# Antibody substitutions at the FKBP-type domain of trigger factor

The starting design was an antibody Fv modelled against the FKBP-type PPIase domain of trigger factor from Beutenbergia cavernae. All structures and binding effects described here were inferred by computation rather than measured.

Target: GDYVVIDMTATIDGEEVDTVSGVSYEIGSGNMLDGLDEALVGLAADETATFSAPLAGGDRAGEAADVSVTVTAVKVQELP

Starting design: VH: EVQLVESGGGLVQPGRSLRLSCTASGFTFSDYWMDWVRQAPGKGLEWVAEIKNEANGYHTEYAESVKGRFTISRDDSKSIVYLQMNSLRTEDTALYYCTRAQMSNEDGLFGSRMDVWGKGTTVTVSS VL: DIQMTQSPSSVSASVGDRVTITCRASQSIGNYLNWYQQKPGKAPKLLIYKADELESGVPSRFSGSGSGTDFTLTISSLQPEDFASYFCQQGLMGPYTFGGGTKVEME

Structure prediction before any mutation:
């Protein structure tokens, strides 16, 4: 249920194929990539984890990418 | 060329079921996520459901208003996406659009956009 | 769920006017905000994705900006074919919720 602000970069063989930054995400929600919730367990601010996820589309759909997720902030759930 | 054609709409009583179909052509269906979006008469757009492709494990997601009652599925061999609608309510009355979801970045993991829309099929739930 | 708040709900404008529509997300969505145009009796059409990227074939008078929670669609010089409803949508994660829409109508 905790919220984090994350940056993520996906690479294949060291080449960036996708990136997102400044995303507020509820840990455990399952609303984004498979593997993201597991990767976020136990991370604190400024910590980074890596997991693998398949590309969703394009000529390389299904190819595994390395995803680096960095927690840039941990938000305390205020109300309710 | 790229087309989505919905079918299966109609007039049904509350509590009944209906299955919508959407036939895709003109593109490699298995490369894309597919969504349903509805629009009640005179109202805005409401996202209903999405099914991802095989590369993303065919994961499904639903709007809270339909969760447990609607099921999205796809048949990649026929290029068809379905919406099974059970326990229909009067508030489900809408024009239902089939949409193709494209990744926000080519060859990417994050973000999506609905770049192709069908003309929709009308579902009326009335006693 | 990420709520998308769109304002104004309607705009009365004349051809040639600059029209600005705003959209606010209830939490950060990065730049994964889409804009759609819907003309009466027609299906929606994608205009802008990733907040500021024009879809192919969309006239350059349309532009988008913003990141995080606050986003703007601008029509720099309204044309007769631009009288329509406009919807924002967060495209980052399910549920992929839409804003309530803005109807741009002739003054």
């Amino acid at each position: 249920g905790d919220y984090v602000v994350i940056d993520m970069t996906a690479t294949i063989d060291g080449e960036e194929v996708d990136t997102v930054s400044g995303v507020s995400y509820e840990i455990g929600s399952g609303n984004m990539l498979d593997g993201l919730d597991e990767a976020l367990v136990g991370l604190a601010a400024d910590e980074t984890a890596t997991f693998s996820a398949p590309l969703a589309g394009g000529d390389r759909a299904g190819e595994a990418a390395d995803v680096s997720v960095t927690v840039t902030a941990v938000k305390v759930q205020e109300l309710p | 060329e790229v087309q989505l054609v919905e079918s299966g709409g109609g007039l049904v009583q509350p509590g009944r079921s209906l299955r919508l179909s959407c036939t895709a052509s003109g593109f490699t269906f298995s490369d894309y996520w597919m969504d349903w979006v509805r629009q009640a008469p005179g109202k805005g757009l409401e996202w209903v459901a999405e099914i991802k492709n095989e590369a993303n494990g065919y994961h499904t997601e639903y709007a809270e208003s339909v969760k447990g009652r609607f099921t999205i599925s796809r048949d990649d061999s026929k290029s068809i996406v379905y919406l099974q609608m059970n326990s229909l309510r009067t508030e489900d009355t809408a024009l239902y659009y089939c949409t193709r979801a494209q990744m926000s970045n080519e060859d990417g993991l994050f973000g999506s956009r609905m770049d192709v829309w069908g003309k929709g099929t009308t579902v009326t739930v009335s006693s | 769920d990420i709520q998308m708040t769109q304002s104004p709900s309607s705009v009365s404008a004349s051809v040639g006017d600059r029209v600005t529509i705003t959209c606010r997300a209830s939490q950060s969505i990065g730049n994964y905000l889409n804009w759609y145009q819907q003309k009466p009796g027609k299906a929606p059409k994608l205009l802008i994705y990733k907040a500021d990227e024009l879809e192919s074939g969309v006239p350059s008078r349309f532009s988008g900006s913003g990141s995080g929670t606050d986003f703007t669609l601008t029509i720099s010089s309204l044309q007769p074919e631009d009288f329509a409803s406009y919807f924002c949508q967060q495209g980052l994660m399910g549920p992929y919720t839409f804003g309530g829409g803005t109807k741009v109508e002739m003054e």

Antibody residues are marked HC (heavy chain) or LC (light chain), and unmarked residues are the target's. Numbering is sequential along each chain.

In the starting model, CDR-H3 laid HC Leu109 and HC Phe110 on a largely hydrophobic patch including Met8, Ala10, Val20, Leu33 and Leu55, while their backbones hydrogen-bonded to Asp18. All three heavy-chain CDRs gathered around Ala56, in a neighbouring target loop. CDR-L1 followed the strand from Thr19 to Ser24, and CDR-L3 reached Val23, Tyr25, Asn31 and Met32. Each mutant was made from, and compared with, the best design so far, called the incumbent.

Mutant 1. HC N105G removed a CDR-H3 side chain that lay against Asp18 and hydrogen-bonded to it. Relative to the incumbent, predicted affinity was essentially neither raised nor lowered. The glycine only grazed Gly57, suggesting that the asparagine's bond was dispensable.

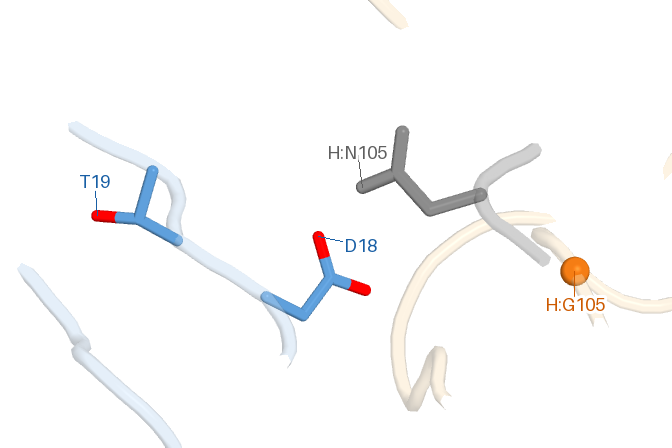
HC N105G near Asp18 and Thr19, with the old side chain in gray, the new in orange and target residues in blue. Each close-up shows one of several predicted models, with close polar atoms joined by dashes; the description keeps to bonds found in a majority of the models.

Mutant 2. HC G108S replaced a glycine whose backbone bonded to that of Ala56, and LC M93G removed a side chain resting on Tyr25, Asn31 and Met32. The pair was predicted to leave binding about unchanged. Both positions lost those contacts, and the antibody shifted, bringing HC Glu106 against Gly58 and Asp59. The new arrangement may have offset the losses.

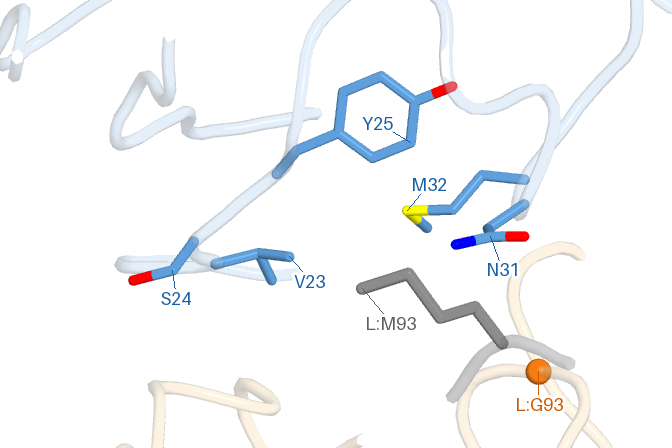
LC M93G with Tyr25, Asn31 and Met32.

Mutant 3. HC M103I and HC G108R changed residues that met Ala56 through packing and a backbone hydrogen bond, respectively. This variant was expected to bind about as well as the incumbent. The isoleucine touched Ala56 and Gly57, and the arginine added a salt bridge to Asp18. CDR-H2 let go of Ala56, however, which perhaps cancelled the gains.

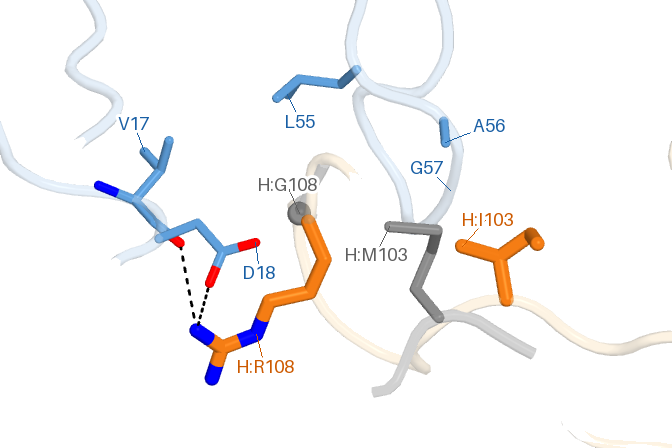
HC G108R and HC M103I with Asp18, Ala56 and Gly57.

Mutant 4. LC L92Y enlarged a CDR-L3 residue that sat against Val23 and Met32. With it in place, the modelled binder underperformed the incumbent. The tyrosine kept both partners and bonded to the Ser24 backbone, but LC Gln27 lost its own bond there and CDR-H3 lost some packing. The larger ring probably disturbed the surrounding fit.

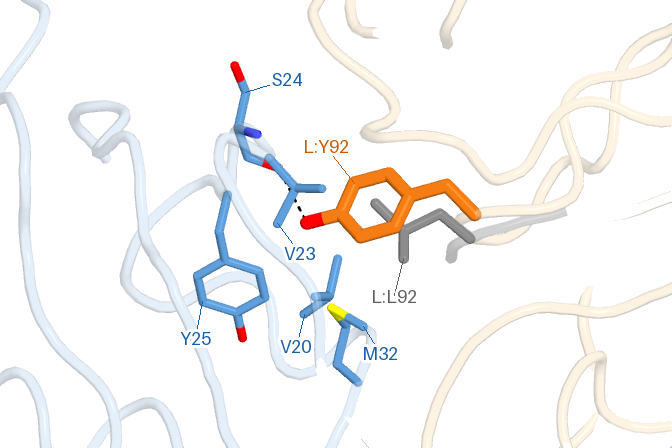
LC L92Y with Val23, Ser24 and Met32.

Mutant 5. LC G30V added a side chain where CDR-L1 had only brushed Ser21, Gly22 and Val23 — but first in order came HC D107P with HC G108S, replacing residues bonded to the backbones of Asp59 and Ala56, and only this heavy-chain pair was present in the mutant. It was computed to bind about as strongly as the incumbent. The proline exchanged hydrogen bonding for packing against Val17, Leu55 and Arg60, while the serine kept the Ala56 bond and added one to Asp18. These gains may have balanced what was lost.

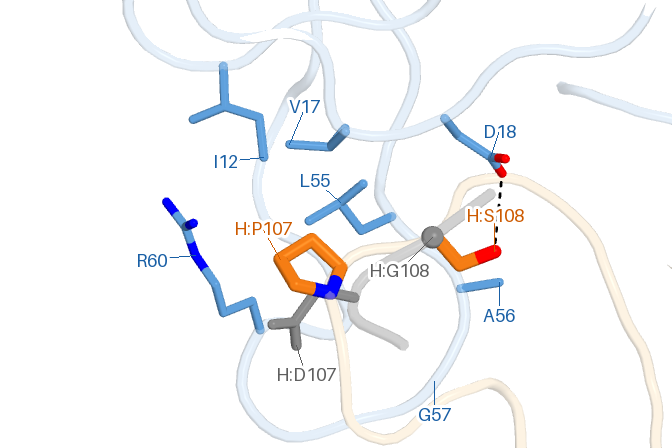
HC D107P and HC G108S with Val17, Asp18, Leu55, Ala56 and Arg60.

Mutant 6. LC G30V, made alone, replaced that lightly engaged CDR-L1 glycine. It was predicted to benefit binding, and the mutant became the incumbent. The valine settled against Val20, plausibly covering exposed hydrophobic surface on the strand. Elsewhere, HC His59 gained a hydrogen bond to Asp34 and LC Gly94 one to Asn31, so the benefit may not have been purely local.

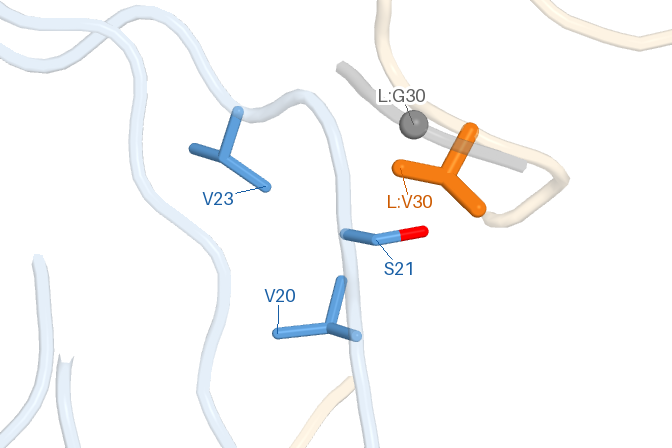
LC G30V with Val20, Ser21 and Val23.

Mutant 7. LC L92V shortened the leucine, which now rested on Val23. Relative to the incumbent, predicted affinity was lowered. The valine scarcely reached Val23 or Met32. Taken with the tyrosine result, this suggested that the site suited a side chain of leucine's size and shape.

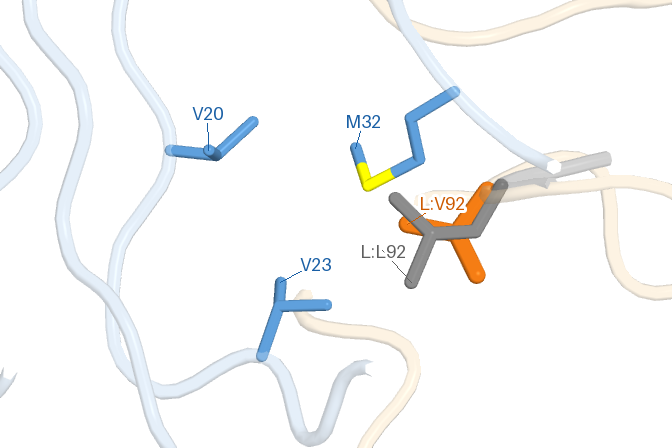
LC L92V with Val20, Val23 and Met32.

Mutant 8. LC S28P altered a CDR-L1 serine that by now only skimmed Gly22. The calculation left binding about unchanged. The proline was just as peripheral, which probably explained the tolerance.

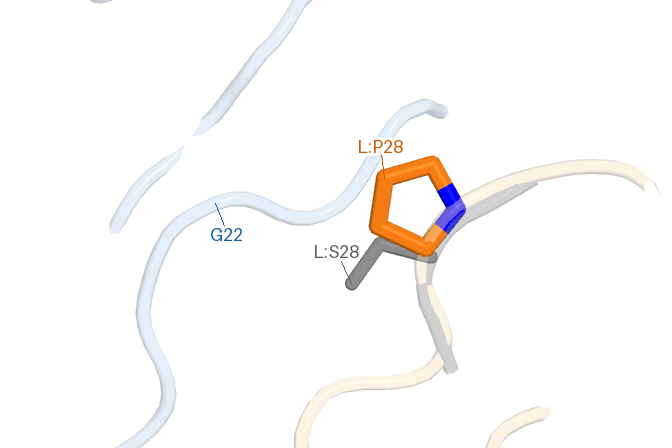
LC S28P beside Gly22.

Mutant 9. HC N53S and HC M103S trimmed an asparagine bonded to the Ala56 backbone and a methionine packed against the same residue. The variant was expected to bind more avidly than the incumbent, and both substitutions were carried forward. Neither serine made much contact, but HC Asp31 gained a backbone bond to Gly57 and contact with Ala61, and HC Ala55 met Pro54. Smaller side chains may have let the target loop settle against CDR-H1 and CDR-H2, although neither substitution was tested alone.

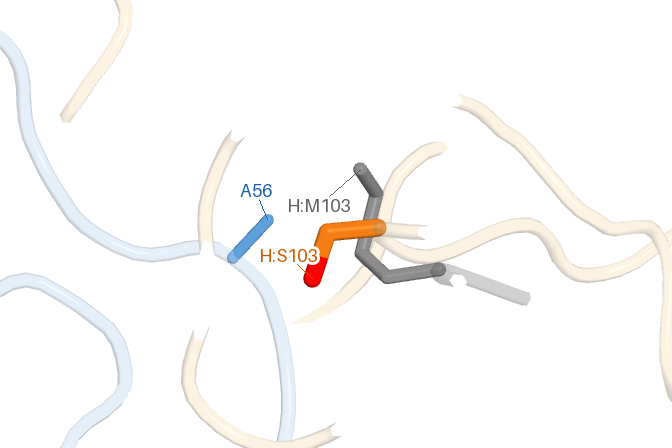
HC M103S beside Ala56.

Mutant 10. HC G108Y and HC F110H changed the glycine bonded to Ala56 and the phenylalanine seated among Met8, Ala10, Val20 and Leu33. With both in place, the modelled binder fell far short of the incumbent. The histidine touched only Val20 and Met32, and the antibody shifted, losing the HC Asp31 and HC Ala55 contacts despite extensive new ones from the tyrosine. A polar ring probably suited the hydrophobic patch poorly, though the tyrosine's bulk could also have contributed.

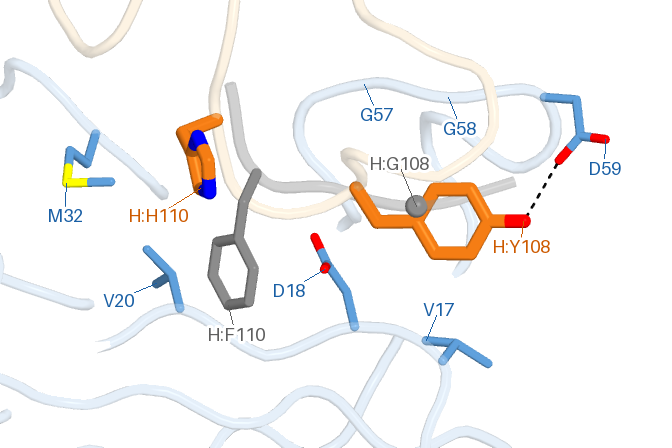
HC G108Y and HC F110H with Val17, Asp18, Val20, Met32 and Asp59.

Mutant 11. HC W33Q removed a CDR-H1 ring lying on Ala56, and HC G108W replaced the glycine bonded to that residue. This binder was computed to bind far more weakly than the incumbent. The glutamine found no lasting partner, and the new tryptophan merely kept the backbone bond. HC Asp31 and HC Ala55 again disengaged, suggesting that either substitution, or both, unseated the target loop.

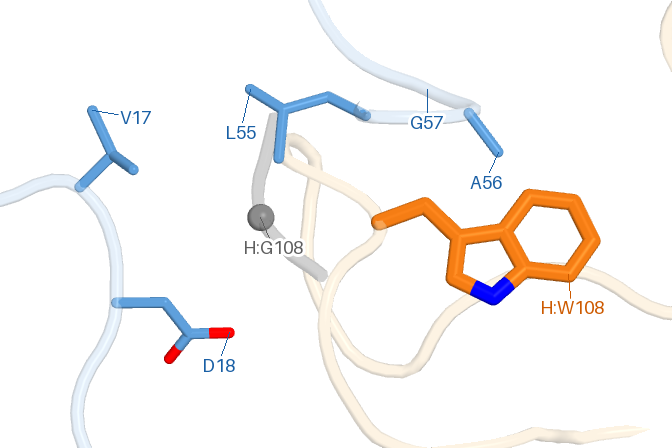
HC G108W with Asp18, Leu55, Ala56 and Gly57.

Mutant 12. HC H59T changed a CDR-H2 histidine resting on Asp34, and LC G94Q a CDR-L3 glycine whose backbone bonded to Asn31. Together they were predicted to be beneficial, and this mutant became the incumbent. The threonine added a hydrogen bond to Asp34, while the glutamine kept the backbone bonds and lay against Asn31. HC Tyr32 also bonded to the Gly58 backbone, and HC Phe110 reached Val67. Neutral polar side chains plausibly suited this polar loop, but their contributions could not be separated.

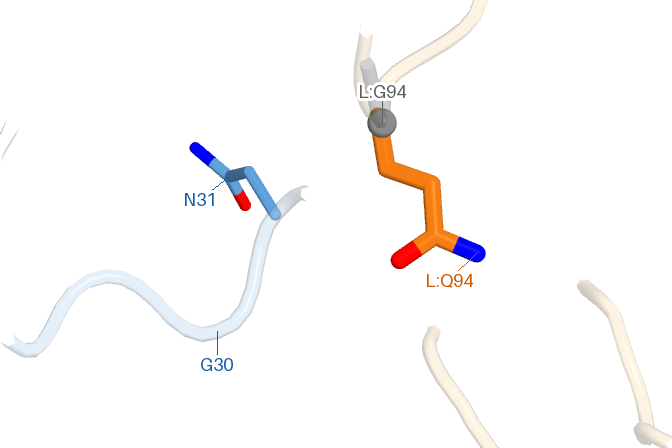
LC G94Q with Gly30 and Asn31.

Mutant 13. HC D107Q replaced an aspartate bonded to the backbones of Asp59 and Arg60, and HC G108H a glycine now only loosely touching Val17, Asp18 and Leu55. Predicted affinity dropped relative to the incumbent. The glutamine lay against Val17 and Leu55 instead, the histidine's backbone bonded to Ala56 and Gly57, and CDR-H1 lost contacts. The altered grip on the target loop was a likely cause.

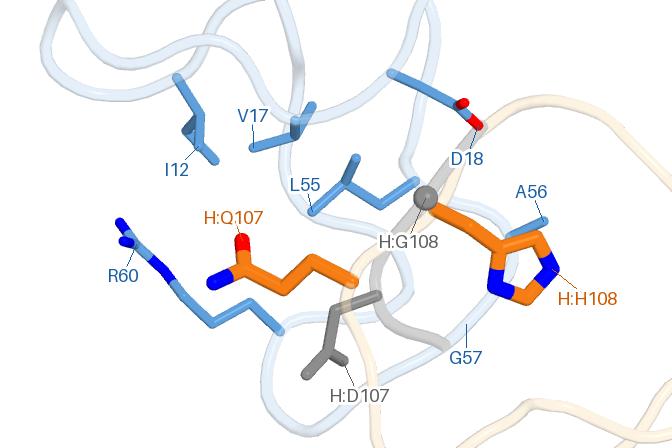
HC D107Q and HC G108H with Val17, Leu55, Ala56, Gly57 and Arg60.

Mutant 14. HC L109H changed the leucine nestled among Ala10, Leu33, Ala53 and Leu55, and LC Q94Y the glutamine on Asn31. The pair was predicted to weaken binding. The tyrosine preserved the Asn31 contacts, whereas the histidine left the hydrophobic patch and touched only Asp18. Losing the leucine therefore seemed the likelier cause, though it was not isolated.

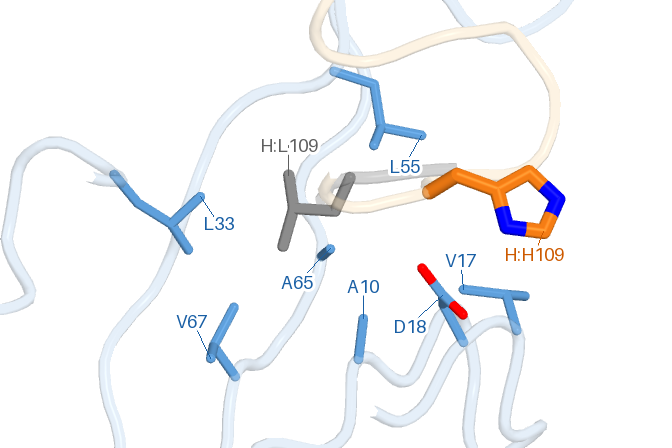
HC L109H with Ala10, Asp18, Leu33 and Leu55.

Mutant 15. HC N56E put a negative charge where CDR-H2 made glancing contact with Asp34 and Pro54. The variant was expected to bind about as well as the incumbent. The glutamate leaned on Pro54 and left other contacts intact, as might happen at a tolerant edge of the interface.

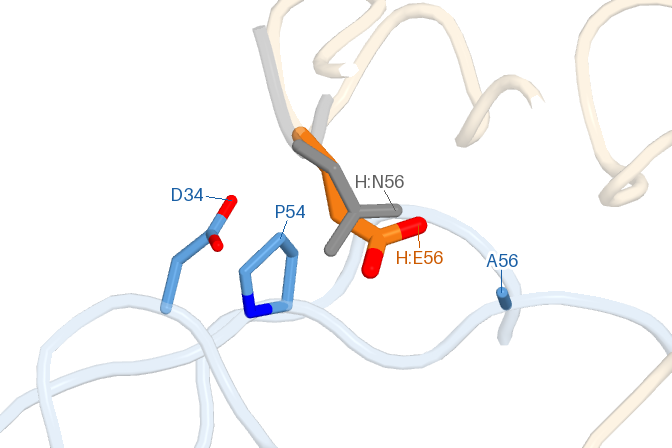
HC N56E with Asp34, Pro54 and Ala56.

Mutant 16. HC N56R put a positive charge at the same site beside Asp34 and Pro54. With it in place, the modelled binder underperformed the incumbent by a wide margin. The arginine packed against Pro54 and bonded to its backbone, but formed no salt bridge with Asp34. CDR-H1 lost its hold on Gly57 and Gly58, so accommodating the long side chain may have cost more than it added.

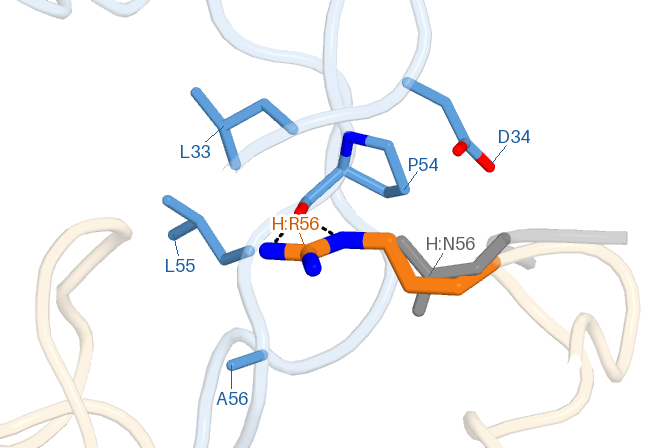
HC N56R with Asp34, Pro54 and Leu55.

Mutant 17. HC D107I replaced the aspartate that lay against Arg60 and bonded to the Asp59 and Arg60 backbones. It was predicted to be strongly detrimental. The isoleucine touched only Val17, while HC Phe110 lost Val67 and LC Val30 lost Val20. A carboxylate can accept hydrogen bonds from backbone amides, which isoleucine cannot. Staying attached to this loop seemed to matter, since the proline tolerated in mutant 5 had at least packed against Arg60.

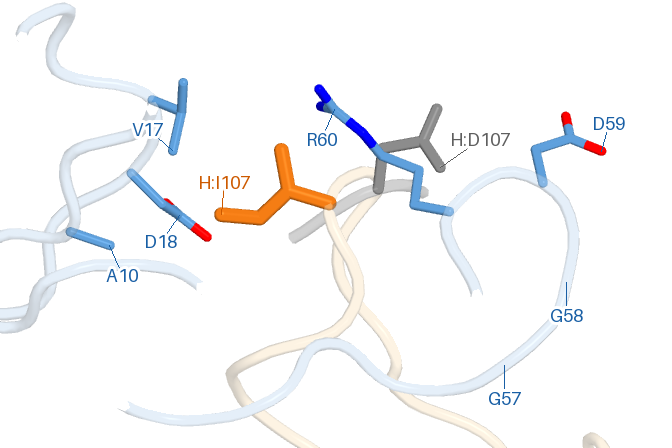
HC D107I with Val17, Asp59 and Arg60.

The best design overall was mutant 12, carrying LC G30V, HC N53S, HC M103S, HC H59T and LC G94Q. It was predicted to bind far better than the start, with a confidently modelled interface.

Final design: VH: EVQLVESGGGLVQPGRSLRLSCTASGFTFSDYWMDWVRQAPGKGLEWVAEIKSEANGYTTEYAESVKGRFTISRDDSKSIVYLQMNSLRTEDTALYYCTRAQSSNEDGLFGSRMDVWGKGTTVTVSS VL: DIQMTQSPSSVSASVGDRVTITCRASQSIVNYLNWYQQKPGKAPKLLIYKADELESGVPSRFSGSGSGTDFTLTISSLQPEDFASYFCQQGLMQPYTFGGGTKVEME

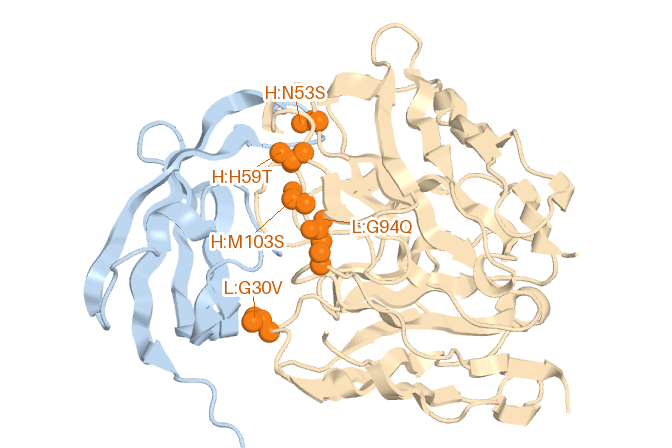
The final complex, with the target in pale blue, the binder in pale orange and side chains that differ from the start as orange spheres.

The predictions favored a hydrophobic centre, with HC Leu109 and HC Phe110 on the target's nonpolar patch and their backbones bonded to Asp18. Beside it, they favored aliphatic side chains of fitting size: LC Val30 on Val20 and LC Leu92 on Val23. The target's Ala56 to Ala61 loop was best held by HC Asp107 together with HC Asp31, HC Tyr32 and HC Trp33, with the small pair HC Ser53 and HC Ser103 apparently leaving room. At Asp34 and Asn31, the preferred pair was neutral and polar, HC Thr59 and LC Gln94.

The predictions disfavored tyrosine or valine at LC 92, arginine at HC 56 and isoleucine at HC 107. Histidine in the hydrophobic centre, aromatic residues at HC 108 and loss of HC Trp33 also looked unfavorable, although each was seen only alongside another substitution. Added local contacts generally brought no predicted gain when they loosened CDR-H1 from the target loop.